Redesigning a minibinder against RutE

The target was the bacterial putative malonic semialdehyde reductase RutE.

Target sequence: MDDKDKVDIEAQETIRKVRDEISLLDAAGRQLIFTGARTFNGWLEEKVSNEQLREIYDLMKMCPTSGNCCPIRIKFLTTDEAKQKLEPILNEPNRAKTMLAPVIAIFGNDHKFFEHNDFFAPHRPGVIRNRMEENPDLVLPWANLNGTLQAAYFILAVRAVGLDAGPMQGLNKAKADEVFWSGTDIKTNFVCSIGRGDEDTVFKRLPRFEFNEVCEII

Starting minibinder: ETIEEEIDRIAEESPGDEYEFRRRILRFLIKRRHELNKERVARILKRVRKRYGDAKYRILRSALAAVKAMTGNPFFNGDDDDDDDDDDDDSFDF

Co-folded model of the target and the binder:
Amino acid sequence: MDDKDKVDIEAQETIRKVRDEISLLDAAGRQLIFTGARTFNGWLEEKVSNEQLREIYDLMKMCPTSGNCCPIRIKFLTTDEAKQKLEPILNEPNRAKTMLAPVIAIFGNDHKFFEHNDFFAPHRPGVIRNRMEENPDLVLPWANLNGTLQAAYFILAVRAVGLDAGPMQGLNKAKADEVFWSGTDIKTNFVCSIGRGDEDTVFKRLPRFEFNEVCEII
Amino acid sequence: ETIEEEIDRIAEESPGDEYEFRRRILRFLIKRRHELNKERVARILKRVRKRYGDAKYRILRSALAAVKAMTGNPFFNGDDDDDDDDDDDDSFDF
Repeated sequence: MDDKDKVDIEAQETIRKVRDEISLLDAAGRQLIFTGARTFNGWLEEKVSNEQLREIYDLMKMCPTSGNCCPIRIKFLTTDEAKQKLEPILNEPNRAKTMLAPVIAIFGNDHKFFEHNDFFAPHRPGVIRNRMEENPDLVLPWANLNGTLQAAYFILAVRAVGLDAGPMQGLNKAKADEVFWSGTDIKTNFVCSIGRGDEDTVFKRLPRFEFNEVCEII
Repeated sequence: ETIEEEIDRIAEESPGDEYEFRRRILRFLIKRRHELNKERVARILKRVRKRYGDAKYRILRSALAAVKAMTGNPFFNGDDDDDDDDDDDDSFDF
């Protein structure tokens, strides 16, 4: 039996074991992640540990991306010095509330993600790299789509570890690139506050479309 | 107690502590948001700048802008379409 076949069989057996033990996320889990979760705009003083940040990343890294390209890059701002660099870059309505958060994540999209092709797709060396080099107009849509998928997964991961998220896009991205991503091919996507949300700062939930308004079964 | 008197109390009870002023002022403005309008916001900002200085003024201005934005998009703050005017334009749309 080839070592490749053995590794594939082990992955298949792992899936069978997981399915035998877990059929669906229960109602409490769905509330934690979705129906009972809110975007927070105010923060309590409870700290967030580096261990919690590593746990969030370890959950988020399971996000599916095109060709496993994984273009997200993250800086966690945990010190007052780092946060103060961000404050003037934020649009006015985002400054006071963001500075309350114990941690801020800055999400960037790596526009050279394809250079890691032999790492993320070792079974197809050079394939995605050559495609992007031959079709450079594909780089921006790929980086943005997959980086935003990963950032959305990150928000779910924050909730899954019992913390609250406050994502926001109101910032000067060009200045953020200059301050946080200088000398790289990484472009700012958006930022997310992380901490324990202040329940006194939530409003009534805004409406969502009904299924038949935006979905069609065909 | 008037919204102006409460803001004075918050500012005076948070001397030199920008974090505490941010936390308390944001909670307060959310609680009393229905009492805010363009004219009152302008008076409050002018009052705080004159009485307590530029640091608390900038914090209050940001908190008021946040309250304005929170009446809209709860996931992404969409206030970047009217914010080129910085620290001079305190317009509030209710």

However plausible, the structures and binding effects described here are predictions, not measurements.

1. M70Y/F94D: predicted binding improved over the starting design, and this mutant became the incumbent. At the tip of the binder's C-terminal tail, F94 had found no lasting partner. D94 formed a salt bridge with target R38 and hydrogen bonds to the backbone of target T39 and L206. On helix 4, Y70 kept the methionine's contact with target F203 but lost N41. Anchoring the tail seemed the likelier benefit, although the replacements were not tested separately.

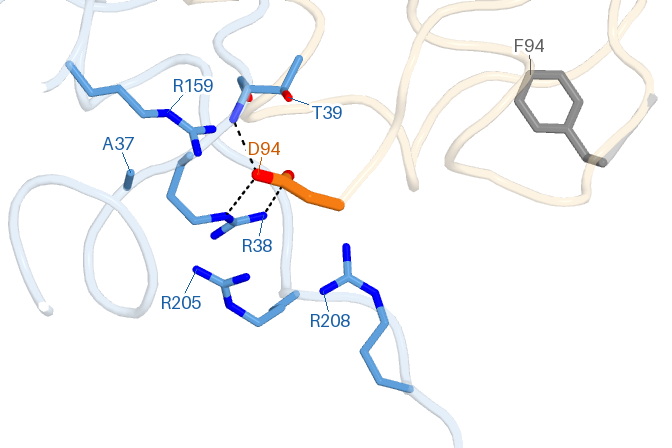
F94D near target R38 and T39, with the old binder laid onto the new pose, the old side chain gray, the new one orange and target residues blue. Throughout, dashed lines are the polar contacts of just the one model drawn; the description keeps to bonds found in a majority of the models.

2. Owing to L26F/D86E/S91P, the modelled complex weakened, and the incumbent stayed. On helix 2, F26 reached beyond target K97 to N41, G42 and T201, but the tail loosened. P91 lacked the serine's hydrogen bond to target K97, and binder positions 86 and 90 lost their backbone bonds to target E92 and Q169. Proline restricts the main chain and may have distorted this stretch.

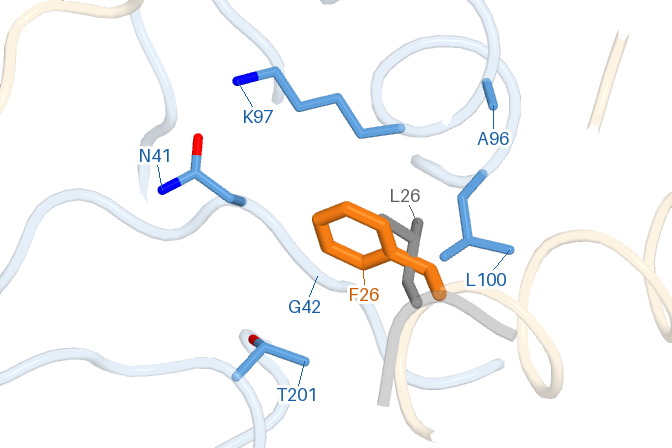
L26F among target N41, G42, K97 and T201.

3. For the R22Q/R33K/S62T mutant, predicted affinity fell far below the incumbent's. Binder R22 had paired with target E87, R33 had rested on target F203, and S62 had hydrogen-bonded to the target backbone at E92, R95 and A96. Threonine's extra methyl might have crowded that snug site, but the mutant could not be placed reliably, so the cause remained open.

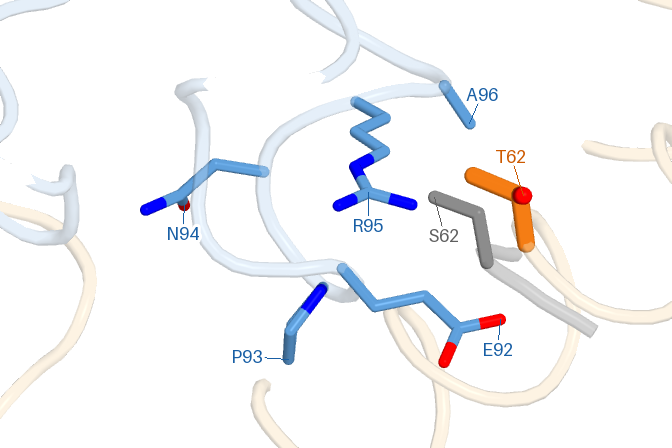
S62T beside target E92, R95 and A96.

4. R22L/L26T: predicted binding deteriorated sharply, and the pair was dropped. In the incumbent, these helix 2 residues lay against a target helix, R22 on A96, M99 and L100, and L26 on K97. Leucine removed a charge, while threonine offered less hydrophobic surface and generally suits helices poorly. No dependable bound structure emerged to show which mattered.

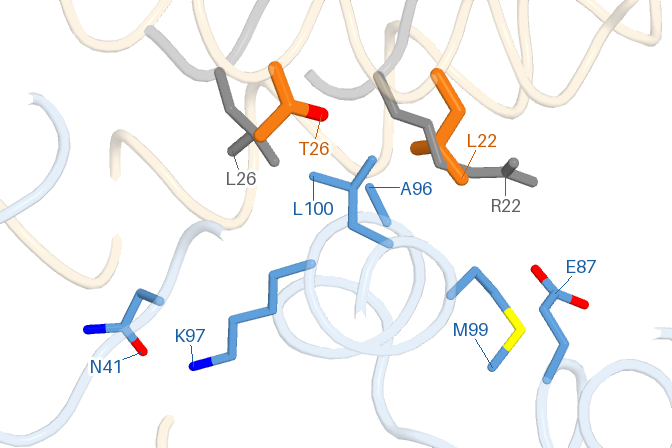
R22L/L26T with target E87, A96, K97 and L100.

5. With A65L/D90G/S91V, the computed complex strengthened, giving a new incumbent. On helix 4, L65 presented a larger nonpolar surface to target E92 and P93. In the tail, G90 gave up packing against target Q169 but retained the backbone hydrogen bond, while V91 lost the bond to target K97 and only grazed its surroundings. Fuller packing at 65 or a more pliable, less acidic tail could have accounted for the gain.

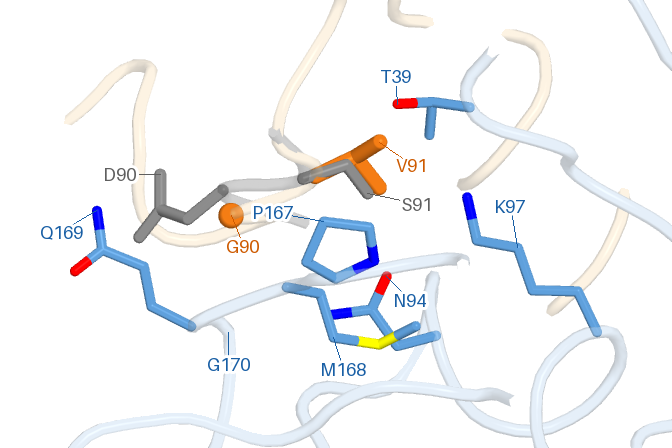
D90G/S91V near target N94, K97, M168 and Q169.

6. For G90S/D94T, predicted affinity stayed about level, and the incumbent was retained. Binder S90 lost the backbone bond to target Q169. Binder T94 could not form the salt bridge with target R38, although its main chain bonded to both R38 and L206. The losses cost surprisingly little, suggesting that the terminal residue held on partly through its backbone.

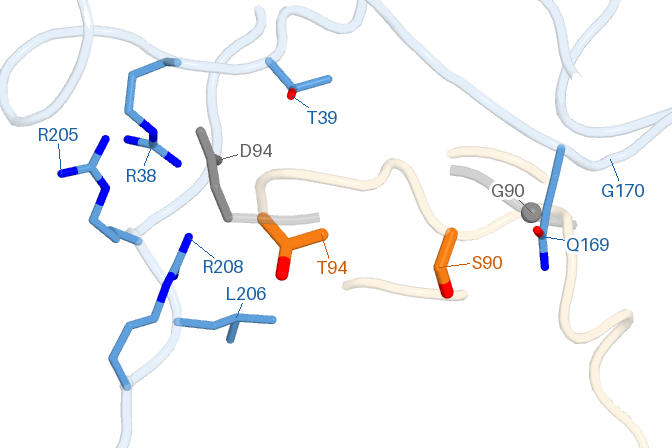
G90S/D94T with target R38, T39, Q169 and L206.

7. Y19F/R22Y/D88S: computed binding deteriorated greatly against the incumbent. Binder F19 spread over target W43, L44 and E45 but, lacking a hydroxyl, lost the hydrogen bond to the backbone of target L100. Binder Y22 exchanged the salt bridge with target E87 for a bond to the N41 backbone, while S88 kept its main-chain bond to target N91. Binder L26 and S62 also changed partners, so a rigid ring at 22 may have shifted the helices unfavorably.

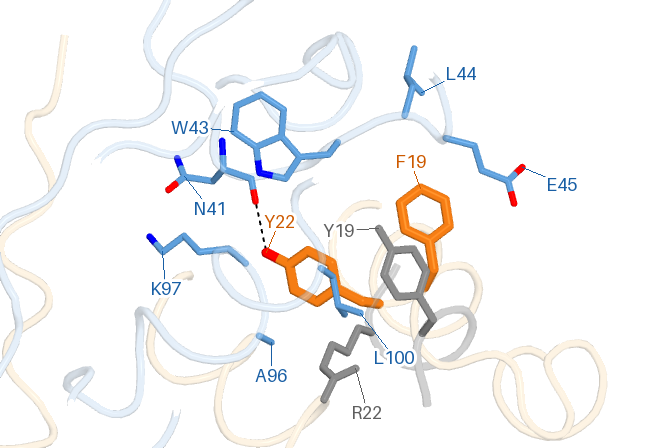
Y19F/R22Y among target N41, W43, E45 and L100.

8. Owing to R61N/L65A/D88W, the predicted complex weakened, and the mutant was set aside. Binder N61 made only a hydrogen bond to target E92 where arginine had packed and formed a salt bridge, and A65 offered less surface to target E92 and P93. In the tail, W88 added packing against target Q169 and G170. A poorer grip by helix 4 plausibly outweighed that addition.

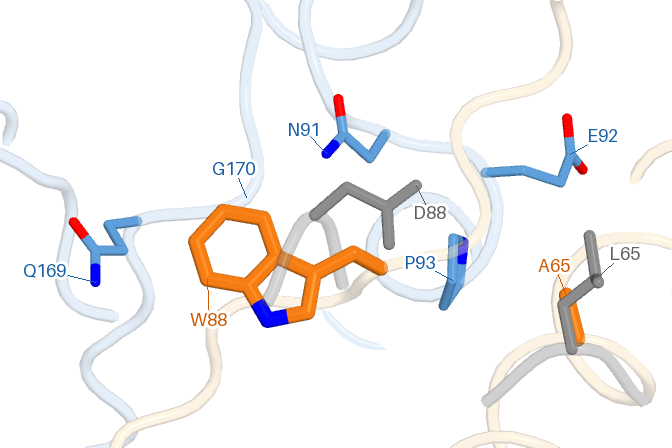
L65A/D88W near target E92, P93, Q169 and G170.

9. For the Y19K/R22G/R61K mutant, expected affinity was essentially unchanged, and the incumbent stood. Binder K19 left target L100 for a salt bridge with D80, and K61 preserved the bridge to target E92. Binder G22 surrendered the bridge to target E87 and nearly all of the arginine's packing. The long side chain at 22 thus looked dispensable, though the new charge pair may have compensated.

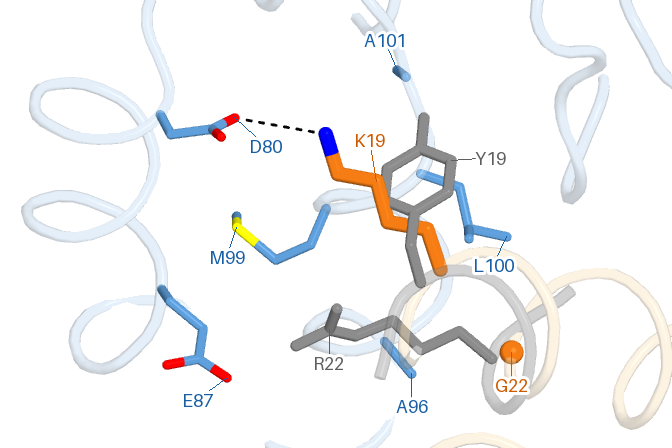
Y19K/R22G with target D80, E87 and L100.

10. D88E/D89S/F92I: predicted binding held steady, and none of the replacements was kept. Binder E88 maintained the backbone bond to target N91, and S89 added one to target G170. Binder I92 lost contact with target Q169 but still sat against P167, M168 and F190 with its main-chain bonds intact. That hydrophobic patch apparently accepted an aliphatic side chain in place of a ring.

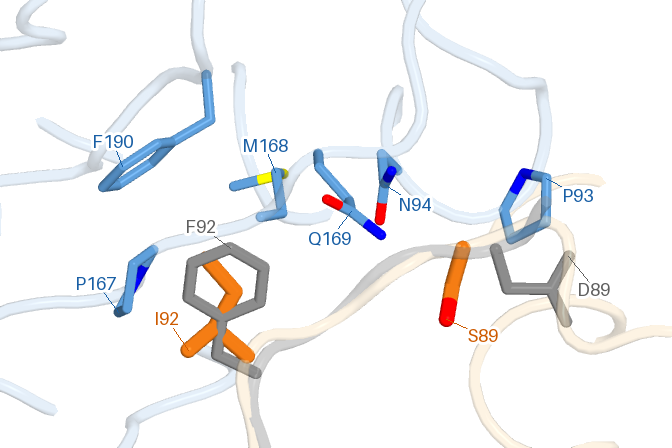
D89S/F92I beside target P93, N94, M168 and F190.

11. Owing to R22S/A66L/D86N, the modelled complex strengthened, and this mutant took over. On helix 4, A66 had scarcely reached the target, whereas L66 packed against its N41 and K97, probably filling a gap. Binder N86 gained a backbone hydrogen bond to target N91, and S22 traded the arginine's salt bridge and packing for a bond to the backbone of target A96. Any of these could have contributed.

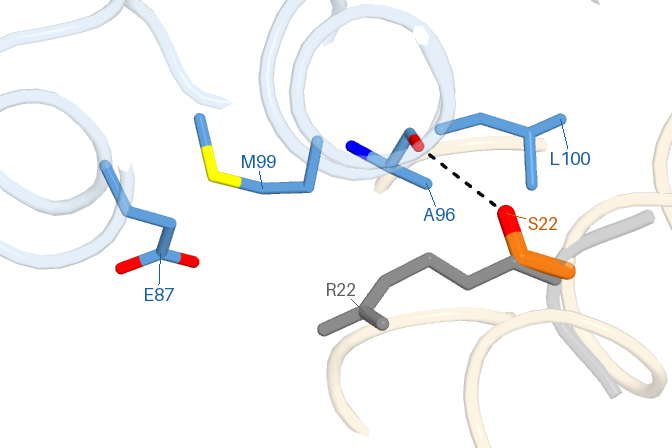
R22S near target E87, A96, M99 and L100.

12. For K46R/A63H/L66F, predicted affinity rose, and all three replacements were carried forward. Binder H63 lay against target A96 and K97, where alanine had made no stable contact. Binder F66 retained target N41 and K97 and extended to P93 and F203. Position 46, on binder helix 3, engaged the target neither before nor after, so better filling of the space beside helix 4 was the natural reading.

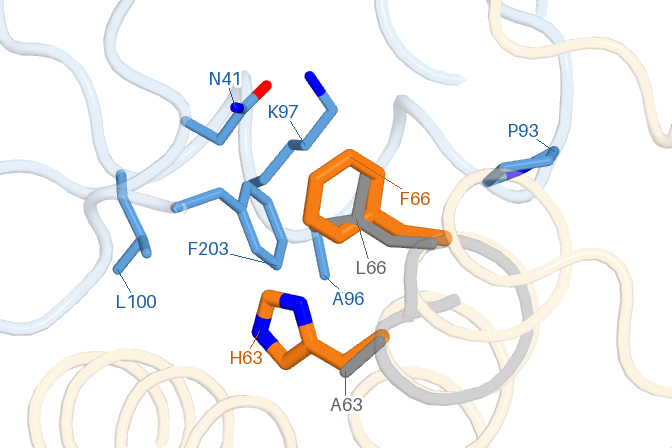
A63H/L66F among target N41, P93, A96, K97 and F203.

13. L65R/G90N: computed binding deteriorated, leaving the incumbent in place. Binder R65 added a salt bridge to target E92, and N90 added packing against target Q169, so the local contacts did not explain the decline. Elsewhere, binder F92 came away from target M168, and Y19 left target E45 and L100 for D80, hinting at a costly rearrangement.

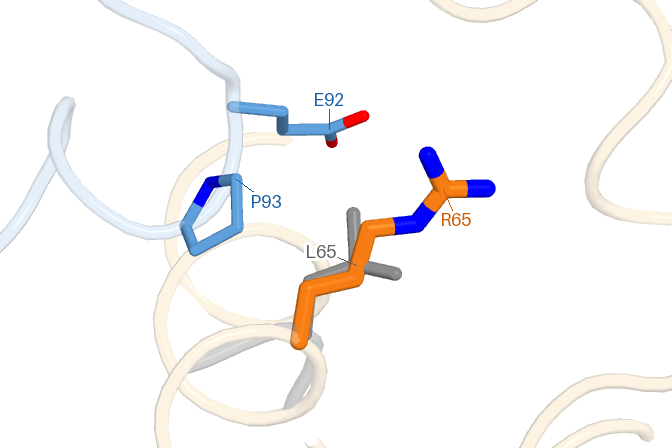
L65R beside target E92 and P93.

14. With D87N/D89S, the predicted complex strengthened, and the mutant became the incumbent. The contacts offered no explanation: binder N87 still only brushed target P93, and S89 kept the aspartate's packing on that proline and its backbone bonds to target N94 and G170. Removing charge may have eased repulsion within the very acidic tail. D89S had brought no evident gain in mutant 10, but its companions and background differed there.

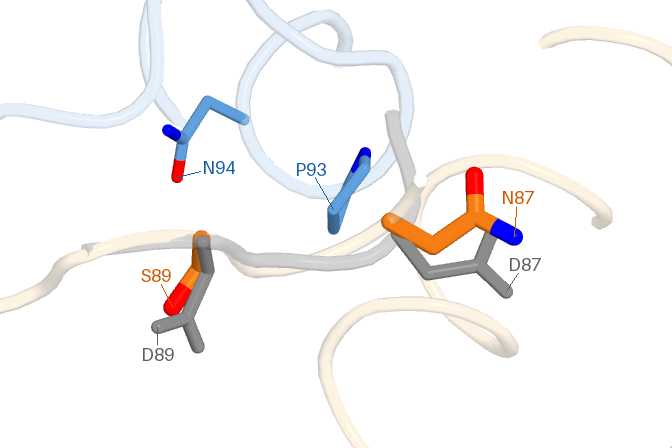
D87N/D89S near target P93 and N94.

15. For the I30T/Y70W/F92H mutant, predicted affinity fell steeply relative to the incumbent. On helix 2, T30 lost the isoleucine's packing against target T201 and F203, although binder W70 stayed on F203. In the tail, H92 kept its backbone bonds but let go of target M168 and Q169. Making positions 30 and 92 smaller and more polar probably undermined hydrophobic packing, though the bulky tryptophan could not be cleared of blame.

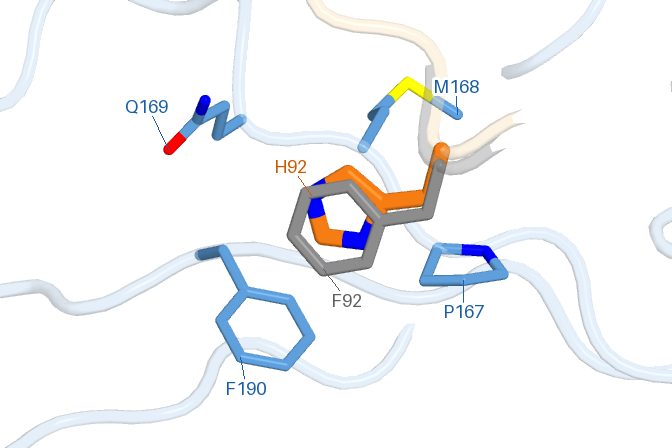
F92H with target P167, M168, Q169 and F190.

16. I30V/Y70Q/G78I: modelled binding deteriorated severely, and the incumbent remained. Binder V30 still touched target T201 and F203, Q70 still met target F203, and loop position 78 had no steady partner either way. Binder R27 and S89 lost packing on target D198 and P93, respectively, but the contacts hardly explained so large a drop. Thinner hydrophobic cover of F203, or loss of a loop conformation requiring glycine, might have been responsible.

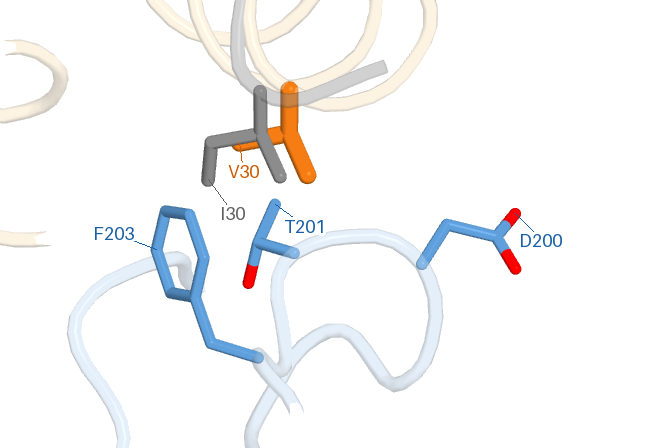
I30V beside target D200, T201 and F203.

17. Owing to S22M/N87W/D88Q, the computed complex weakened, and the replacements were discarded. Binder M22 packed more fully against target A96 and L100, W87 found no stable partner, and Q88 kept the backbone bond to target N91. Along helix 2, R23 gained a salt bridge to target E45, but R27 lost its bridge to target D200 and Y19 its bond to target L100. That reshuffling, or an exposed tryptophan, may have cost more than the methionine supplied.

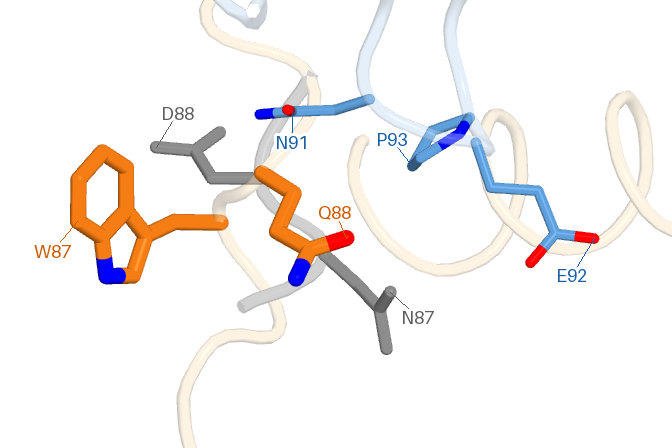
N87W/D88Q near target N91, E92 and P93.

Mutant 14 was the best design overall, with a confidently modelled interface and far better predicted binding than the start. It carried R22S/K46R/A63H/A65L/A66F/M70Y/D86N/D87N/D89S/D90G/S91V/F94D.

Final sequence: ETIEEEIDRIAEESPGDEYEFSRRILRFLIKRRHELNKERVARILRRVRKRYGDAKYRILRSHLLFVKAYTGNPFFNGDDDDDDDNNDSGVFDD

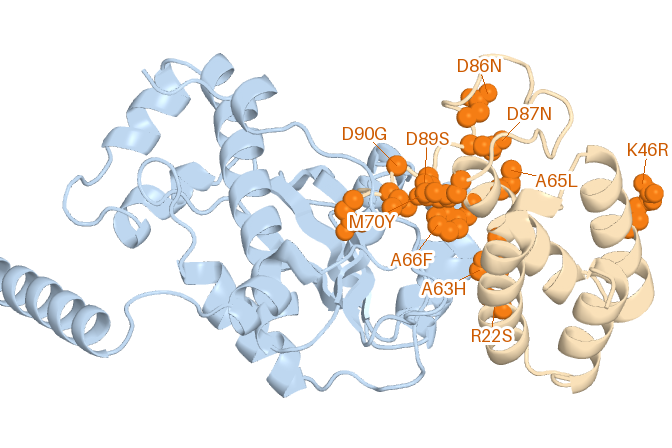
The final complex, with the target pale blue, the binder pale orange and side chains that differ from the start as orange spheres.

The predictions favored a binder that held RutE with two helices and a tail, although grouped replacements left each residue's share uncertain. On helix 4, they favored substantial side chains: H63 against target A96 and K97, L65 against target E92 and P93, and aromatic F66 and Y70 against target F203. These accompanied a small hydrogen-bonding serine at 62 and a positive charge at 61 for target E92. On helix 2, the preferred arrangement had hydrophobic L26 and I30 at target T201, I30 and R33 at target F203, R27 paired with target D198 and D200, and Y19 bonded to the backbone of target L100. Binder position 22 could be small.

The tail was predicted to bind largely through its main chain. The models favored glycine at 90, a hydrophobic residue at 92 for target P167, M168 and F190, and neutral polar residues at 86, 87 and 89. Binder D94 suited target R38, though threonine was tolerated.

The predictions argued against combinations that made binder positions 30, 70 or 92 more polar, put proline at 91, or placed larger hydrophobic residues at 22. Added contacts were generally a poor bargain when established packing and backbone hydrogen bonds were lost in exchange.